# A nanobody against a DUF3060 domain protein

The target is a DUF3060 domain-containing protein from a Deltaproteobacteria bacterium, and the sequence used may be a single domain of it. Its site is a glycine-rich surface of strands and adjoining loops, with charged residues along one side.

Target sequence: MRKLVIGCALALTPALASADKTFTGTKEGAWDCAKEPTVHIMRGDGSYTFKGACKTISIQGGENKLTIESVDMLSITGGNNVVNVGTVDAIKIIGAGNQVTWKKAKSGDRPKTSAIGADNRFDQAK

Starting nanobody (VHH): DVQLVESGGGLVQPGGSLRLSCAASESISGIKMLAWYRQGPGEQRELVAVIFSGDIIYYADSVKGRFTISRDNAKNMVYLLMSNLRPEDTAVYYCNRLGRDPWGQGTQVTVSS

This is the structural model for those sequences.
């Protein structure tokens, strides 16, 4: 009668966890954080757009332009980066001349901010 | 166009030390941010250390306490003193202006018993 279990062949290789998204060679790009919410930019002079709810976006370079819909932690190590972000919880900057414009904090009236260096700005947009 | 040329790499045993040098083709006194990156076998390039103007320095967590970045504006040089080296530090090391094209050829550091 009934038999059997056509067993799933143990081809159940477990799905490997997604690796973080990293931009190193590409100067321009867009990313939907639903695919991978942790992003690293490891170059300068790039231009990137991020959709959806990101967990972490880290910039390790200079002169990048970012537009971000939502991120929990924005971390910048570098200089002269320009970031426009909709919703953000925390911003950490080590560097100089970075400008972050944010619309809304995830909690409270303002994001948590920390900056080491010179000429870094945090401005709320309308 | 500032060209940055890396040197000083080599083969070293775990726990050893090396000093990498980066020679600039022009004065670096006006360059506010200079960095060392590295790329290990099969890995993406990663930031190791940055020296900003003034006394501000960044280190990646993996090298904090073991590596020291410095610059000598009079000699147009940037240095990376690496101590207590580990096999995981094996990589090509690049000196760069915070990720700007073009990149130099780099200098190979191999940490192996």
């Amino acid at each position: 009668m009934r038999k059997l279990v056509i067993g799933c062949a143990l081809a159940l290789t477990p799905a490997l966890a997604s690796a973080d998204k990293t931009f190193t060679g590409t100067k321009e790009g867009a990313w939907d954080c639903a695919k991978e919410p942790t992003v690293h930019i490891m170059r300068g002079d790039g231009s990137y757009t991020f959709k959806g709810a990101c967990k972490t976006i880290s910039i390790q370079g200079g002169e990048n332009k970012l537009t971000i819909e939502s991120v929990d932690m924005l971390s910048i190590t570098g200089g002269n980066n320009v970031v426009n972000v909709g919703t953000v919880d925390a911003i950490k900057i080590i560097g100089a001349g970075n400008q972050v414009t944010w619309k809304k904090a995830k909690s409270g009236d303002r994001p948590k901010t920390s900056a080491i260096g010179a000429d870094n700005r945090f401005d709320q947009a309308k | 166009d500032v060209q940055l040329v890396e040197s000083g790499g080599g083969l070293v045993q775990p726990g050893g030390s090396l000093r990498l040098s980066c020679a600039a083709s022009e004065s670096i006194s006006g360059i506010k941010m200079l960095a060392w990156y590295r790329q290990g076998p099969g890995e993406q390039r990663e930031l190791v250390a940055v020296i900003f103007s003034g006394d501000i320095i960044y280190y990646a967590d993996s090298v904090k306490g073991r590596f020291t970045i410095s610059r000598d504006n009079a000699k147009n040089m940037v240095y990376l003193l690496m101590s207590n080296l580990r096999p995981e530090d094996t990589a090509v090391y690049y000196c760069n202006r915070l990720g700007r094209d073009p990149w130099g050829q780099g200098t190979q550091v191999t940490v192996s018993s």

Numbering runs sequentially along each chain and follows no antibody scheme. All structures are computed, as is every judgment of whether a mutation helps, harms or preserves binding.

In the starting model, the binder's CDR3 lies along the target's R43, G44, G62 and E63. M33 of CDR1 touches the target's G79, while F52, I56 and Y58 of CDR2 cover the region around its T77, I94 and G117. The framework contributes Y37, Q44 and L47. Each round makes one mutation in the best design so far.

## CDR2 and the CDR3 loop

The first round makes V50S in CDR2, where the valine has no steady contact with the target. With this variant, binding is expected to increase greatly over the starting design, and it becomes the best design so far.

The serine makes no steady contact either, but other binder residues shift. K32 reaches the target's N80, M33 moves from G79 onto G61 and G78, and L98 gives up those same glycines. A smaller residue at position 50 may let the loops settle differently, though the contacts alone do not explain the size of the gain.

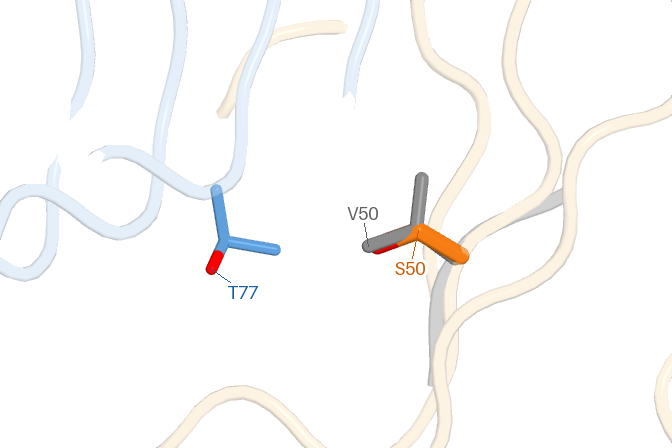
V50S near the target's T77, with the old side chain in gray, the new one in orange and target residues in blue. These views use one predicted model apiece and draw its polar contacts as dashes; only those that persist from model to model count as bonds in the text.

Next comes R100N in CDR3. The arginine rests against the target's G44 and D45 and forms salt bridges with D45 and E63. Relative to the best design so far, the mutation sharply weakens the predicted association, and R100 stays.

Asparagine keeps only the contact with G44. The binder's L98 gains a backbone hydrogen bond to that glycine but leaves G79, and its Q44 loses a hydrogen bond to the target's T24. A short, neutral amide probably cannot replace a long cation between acidic residues.

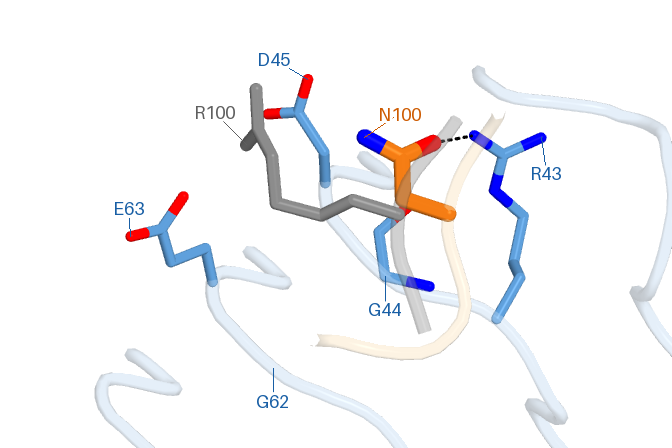
R100N with the target's R43, G44, D45, G62 and E63.

L98K alters a CDR3 leucine that touches the target's G62, E63 and G79 and shares a backbone hydrogen bond with G62. Think of it as a large predicted downgrade to binding. The variant cannot be placed reliably on the target, so there are no new contacts to read. Evidently the nearby E63 is not enough to make lysine suitable here.

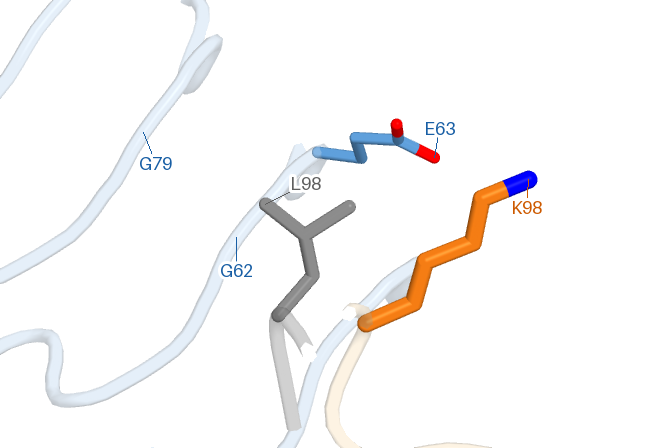
L98K with the target's G62, E63 and G79.

G99Y puts a large ring on the next CDR3 residue, a glycine whose backbone hydrogen-bonds to that of the target's G44. As far as modelled binding goes, it is strongly detrimental. No trustworthy arrangement of the complex emerges. Where backbones approach this closely, there may be little room for a side chain.

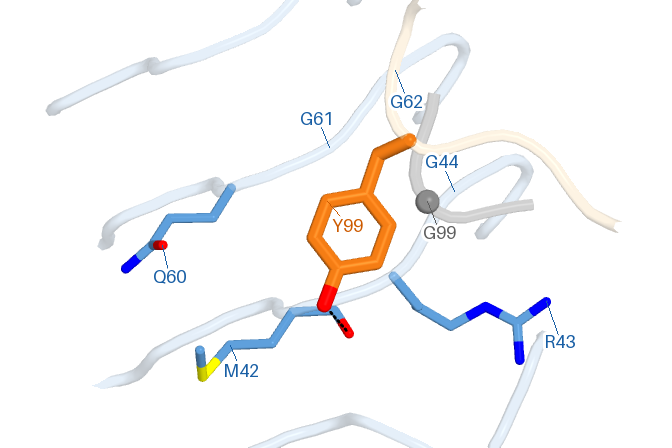
G99Y with the target's M42, R43, G44 and Q60 to G62.

L98D replaces the leucine lying against the target's G62, E63 and G79 with a short acid. Binding is expected to decrease relative to the best design so far, so the leucine remains.

Aspartate preserves the backbone bond to G62 and still touches G62 and E63, but no longer G79. The binder's R100 also comes away from the target's G44. The new carboxylate sits close to that of E63, making repulsion a likely cause.

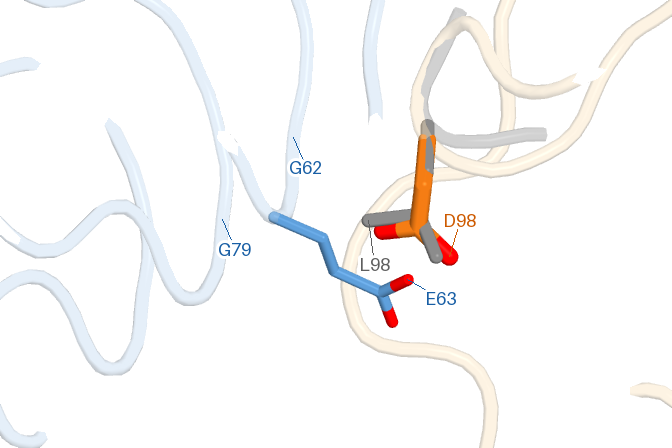
L98D with the target's G62, E63 and G79.

## CDR1 and CDR3 over the glycine patch

K32V changes a CDR1 lysine whose only target contact is N80. The mutation strengthens the predicted association and is carried forward alongside V50S.

Valine keeps N80 and adds the target's G79 and A96. A compact, nonpolar side chain plausibly fits these small residues better than a long, charged one that favors water.

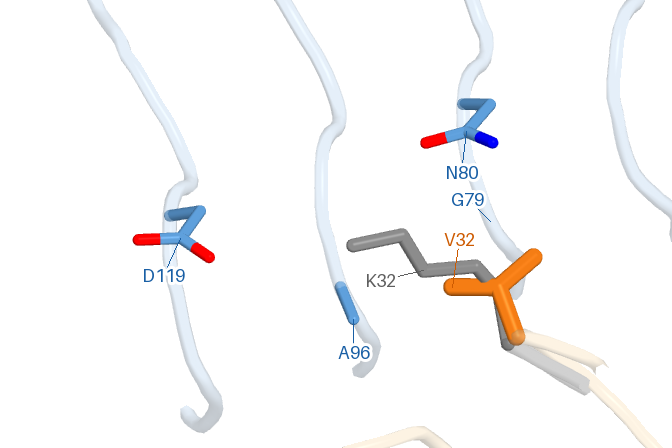
K32V with the target's G79, N80, A96 and D119.

Next door, M33F swaps a methionine resting on the target's G61 and G78 for an aromatic ring. Think of this as a major downgrade in computed binding, which leaves M33 in place.

Phenylalanine touches the same glycines, and the only loss elsewhere is between the binder's L98 and the target's G79. That hardly explains so large a drop. The rigid ring may fit the space less comfortably than a flexible chain.

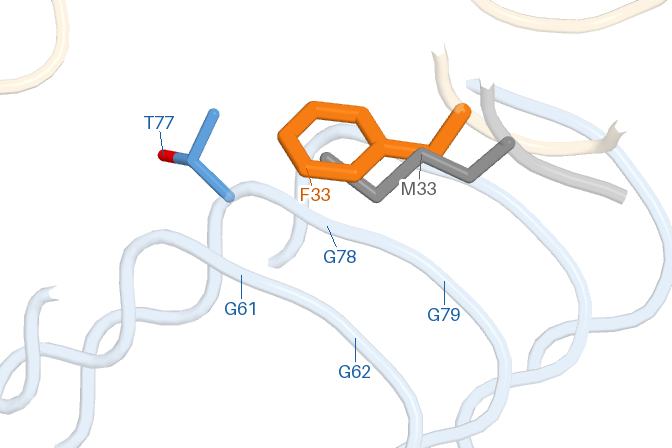
M33F with the target's G61, G62 and T77 to G79.

L98N tries a neutral amide in place of the leucine beside the target's G62, E63 and G79. For predicted binding it is roughly neutral, and it is not adopted.

Asparagine keeps the backbone bond to G62 and hydrogen-bonds to E63. As with aspartate, the G79 contact goes and the binder's R100 leaves the target's G44. Since these similarly shaped residues share those losses, charge probably accounts for aspartate's poorer result, although that round predates K32V.

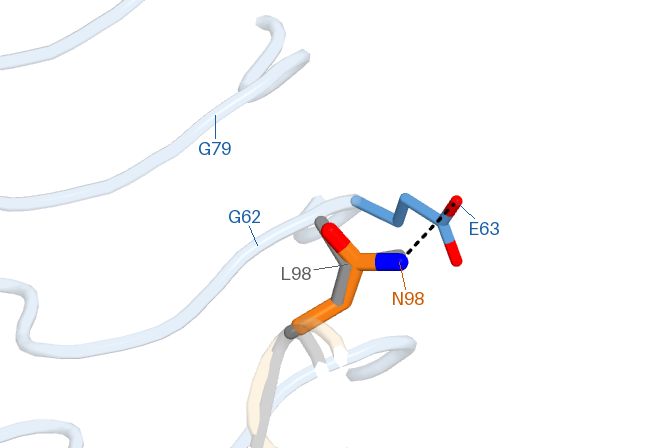
L98N with the target's G62, E63 and G79.

M33T shortens the methionine that covers the target's G61 and G78. With this variant, binding is expected to fall well below the best design so far.

Threonine merely grazes G79, and the binder's R100 loses its contacts with the target's G44 and D45, including the D45 salt bridge. Together with M33F, this suggests that position 33 needs both reach and flexibility to lie against the glycines.

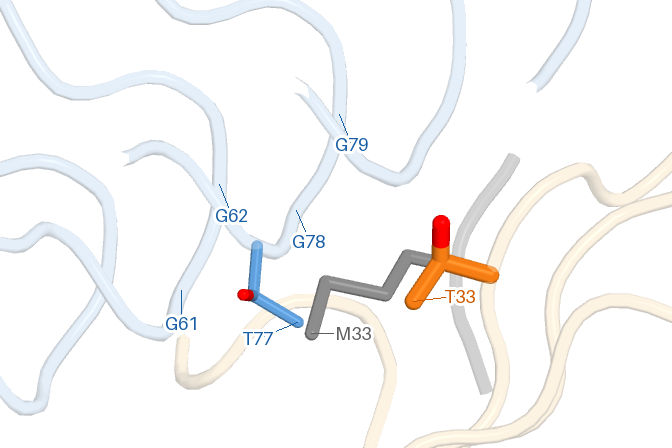
M33T with the target's G61, G62 and T77 to G79.

L98R brings arginine to the leucine's place against the target's G62, E63 and G79. It greatly weakens the predicted association. As with lysine, the model finds no dependable placement. Long, positively charged side chains seem hard to accommodate here, perhaps because R100 of the binder already pairs with E63.

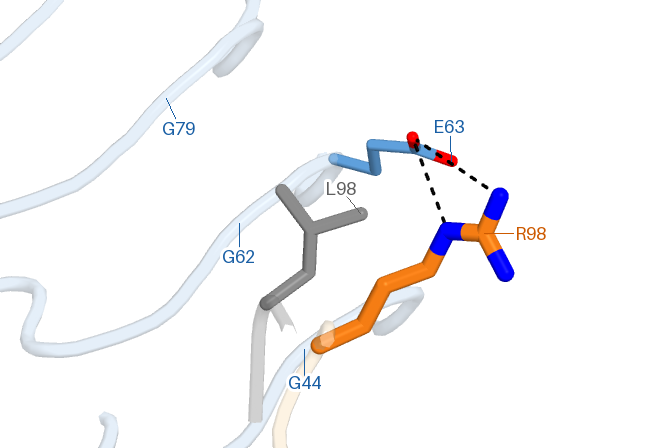
L98R with the target's G44, G62, E63 and G79.

## The aromatic residues of CDR2

Y58R replaces a tyrosine that leans on the target's T77 and I94. Think of it as a predicted downgrade, so Y58 is kept.

Arginine holds both contacts but brings its positive charge close to the target's K92. That repulsion probably explains the decline, perhaps along with the loss of a flat ring against the isoleucine.

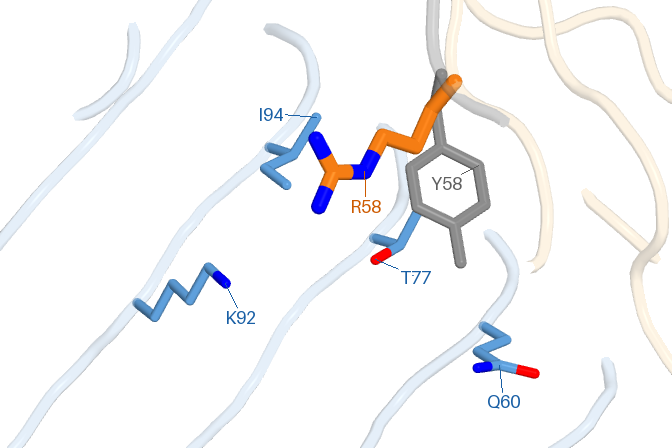
Y58R with the target's Q60, T77, K92 and I94.

F52Y adds a hydroxyl to the phenylalanine spanning the target's T77, G78, I94 and G95. As far as computed binding goes, it is highly detrimental.

Tyrosine gains a hydrogen bond to the backbone of G78 and still touches G78 and G95, but it loses T77 and I94. The binder's M33 also leaves the target's G61. Satisfying the hydroxyl seems to displace the ring, at a cost in nonpolar contact that the new bond does not repay.

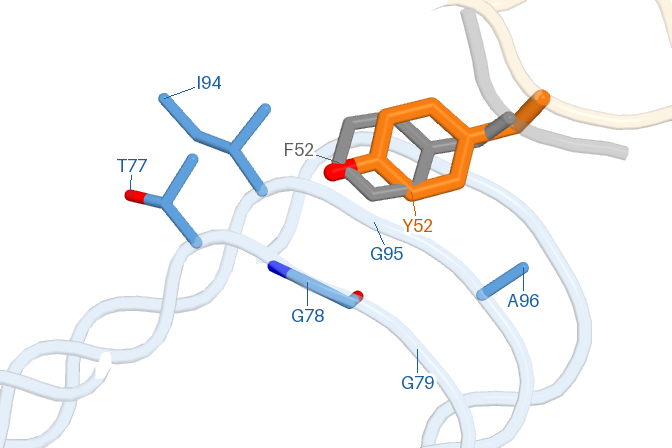
F52Y with the target's T77 to G79 and I94 to A96.

F52K exchanges the same ring, with its hold on the target's T77, G78, I94 and G95, for a charged chain. Binding is expected to decrease steeply, and F52 stays. The complex is too uncertain to inspect, but both substitutions are consistent with a patch that prefers a flat, wholly nonpolar partner.

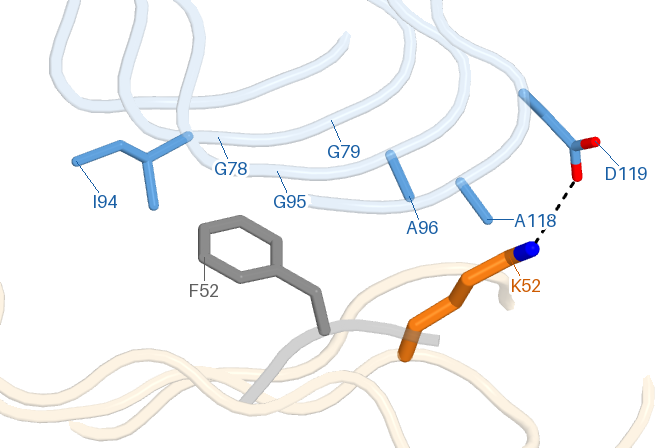
F52K with the target's G78, G79, I94 to A96, A118 and D119.

## Along the CDR3 backbone

G99Y returns, now in a design carrying K32V, and again replaces the glycine bonded to the backbone of the target's G44. It severely weakens the predicted association. Once more no reliable placement is found, so the change in CDR1 does not appear to make room for this ring.

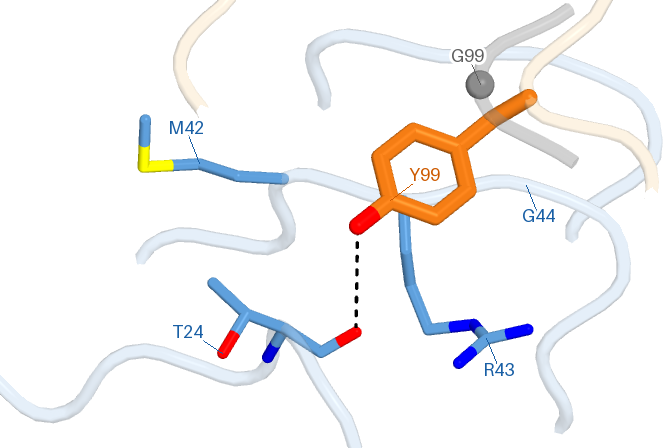
G99Y with the target's T24, M42, R43 and G44.

L98T puts a small, branched, polar residue where leucine meets the target's G62, E63 and G79. Think of it as about neutral for predicted binding, with the best design so far unchanged.

Threonine forms backbone hydrogen bonds with both G44 and G62 of the target and also hydrogen-bonds to E63. These additions may offset the missing G79 contact, but they bring no clear gain.

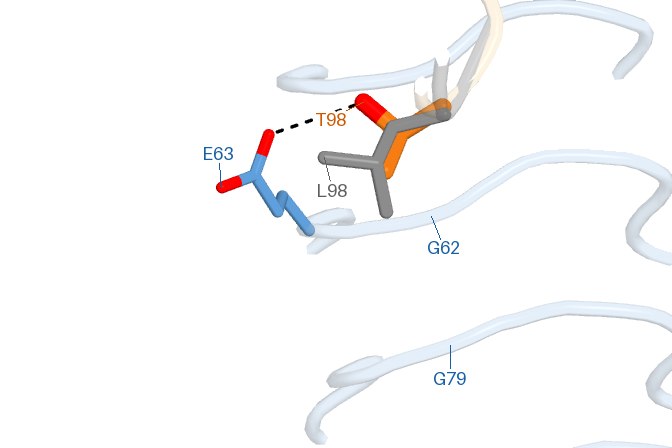
L98T with the target's G62, E63 and G79.

G99M gives a flexible side chain to the glycine paired with the target's G44. For modelled binding it is very detrimental, and the glycine is retained.

Methionine keeps the backbone bond and adds contacts with the target's M42, R43, Q60 and G61. However, the binder's Y37 loses its hydrogen bond to the backbone of Q60, and the binder's Q44 leaves the target's T22. The added bulk seems to wedge the framework away, in line with the crowding suspected for tyrosine.

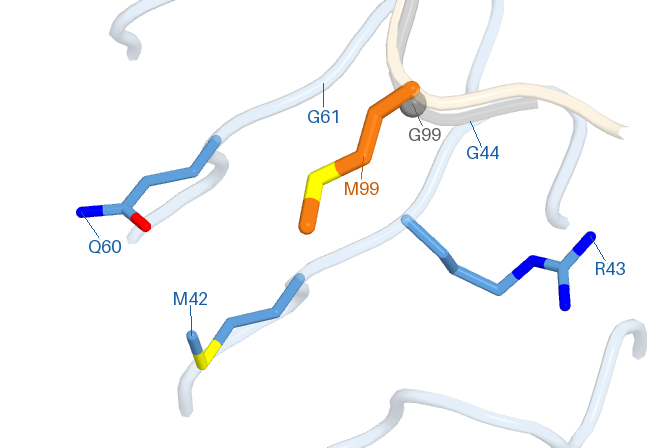
G99M with the target's M42, R43, G44, Q60 and G61.

L98H sets an imidazole ring in the leucine's spot by the target's G62, E63 and G79. Binding is expected to stay about level, so L98 is kept.

Histidine makes backbone bonds to the target's G44 and G62 and touches G62 and E63, though not G79. Being mostly uncharged at neutral pH, it fits the inference that this position depends on its backbone and tolerates varied neutral side chains.

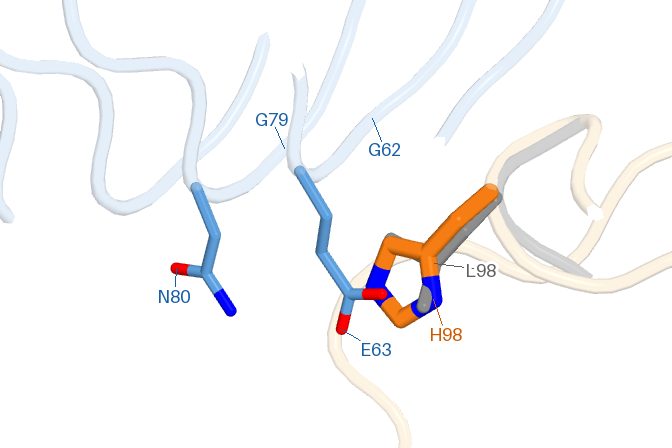
L98H with the target's G62, E63, G79 and N80.

## What this target wants

The best design overall carries V50S and K32V. Its modelled interface is confident, and it is predicted to bind far better than the starting nanobody.

Final sequence: DVQLVESGGGLVQPGGSLRLSCAASESISGIVMLAWYRQGPGEQRELVASIFSGDIIYYADSVKGRFTISRDNAKNMVYLLMSNLRPEDTAVYYCNRLGRDPWGQGTQVTVSS

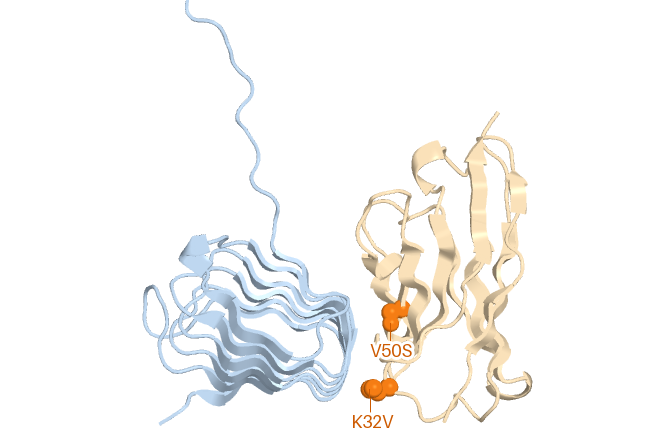
The final complex, with the target in pale blue, the binder in pale orange and the side chains that differ from the start as orange spheres.

The predictions favor close, nonpolar coverage of the target's glycine-rich strands. On the binder, that means flexible methionine at 33, phenylalanine at 52 and compact valine at 32. Tyrosine at 58 suits the target's T77 and I94, while serine is preferred to valine at 50, apparently for an indirect reason.

In CDR3, they favor backbone pairing with the target's G44 and G62, with glycine at binder position 99 and an uncharged residue at 98, where leucine, asparagine, threonine and histidine fare similarly. Binder position 100 is best left as arginine, bridging the target's D45 and E63. The binder's D101 forms a salt bridge with the target's R43, and its Y37, Q44, L47 and I56 complete the interface, though none of these five is tested by mutation.

The changes to avoid in the binder, by these predictions, are bulk at 99, either charge at 98, polar groups at 52, a rigid ring or short side chain at 33, removal of the charge at 100, and a positive charge at 58 beside the target's K92.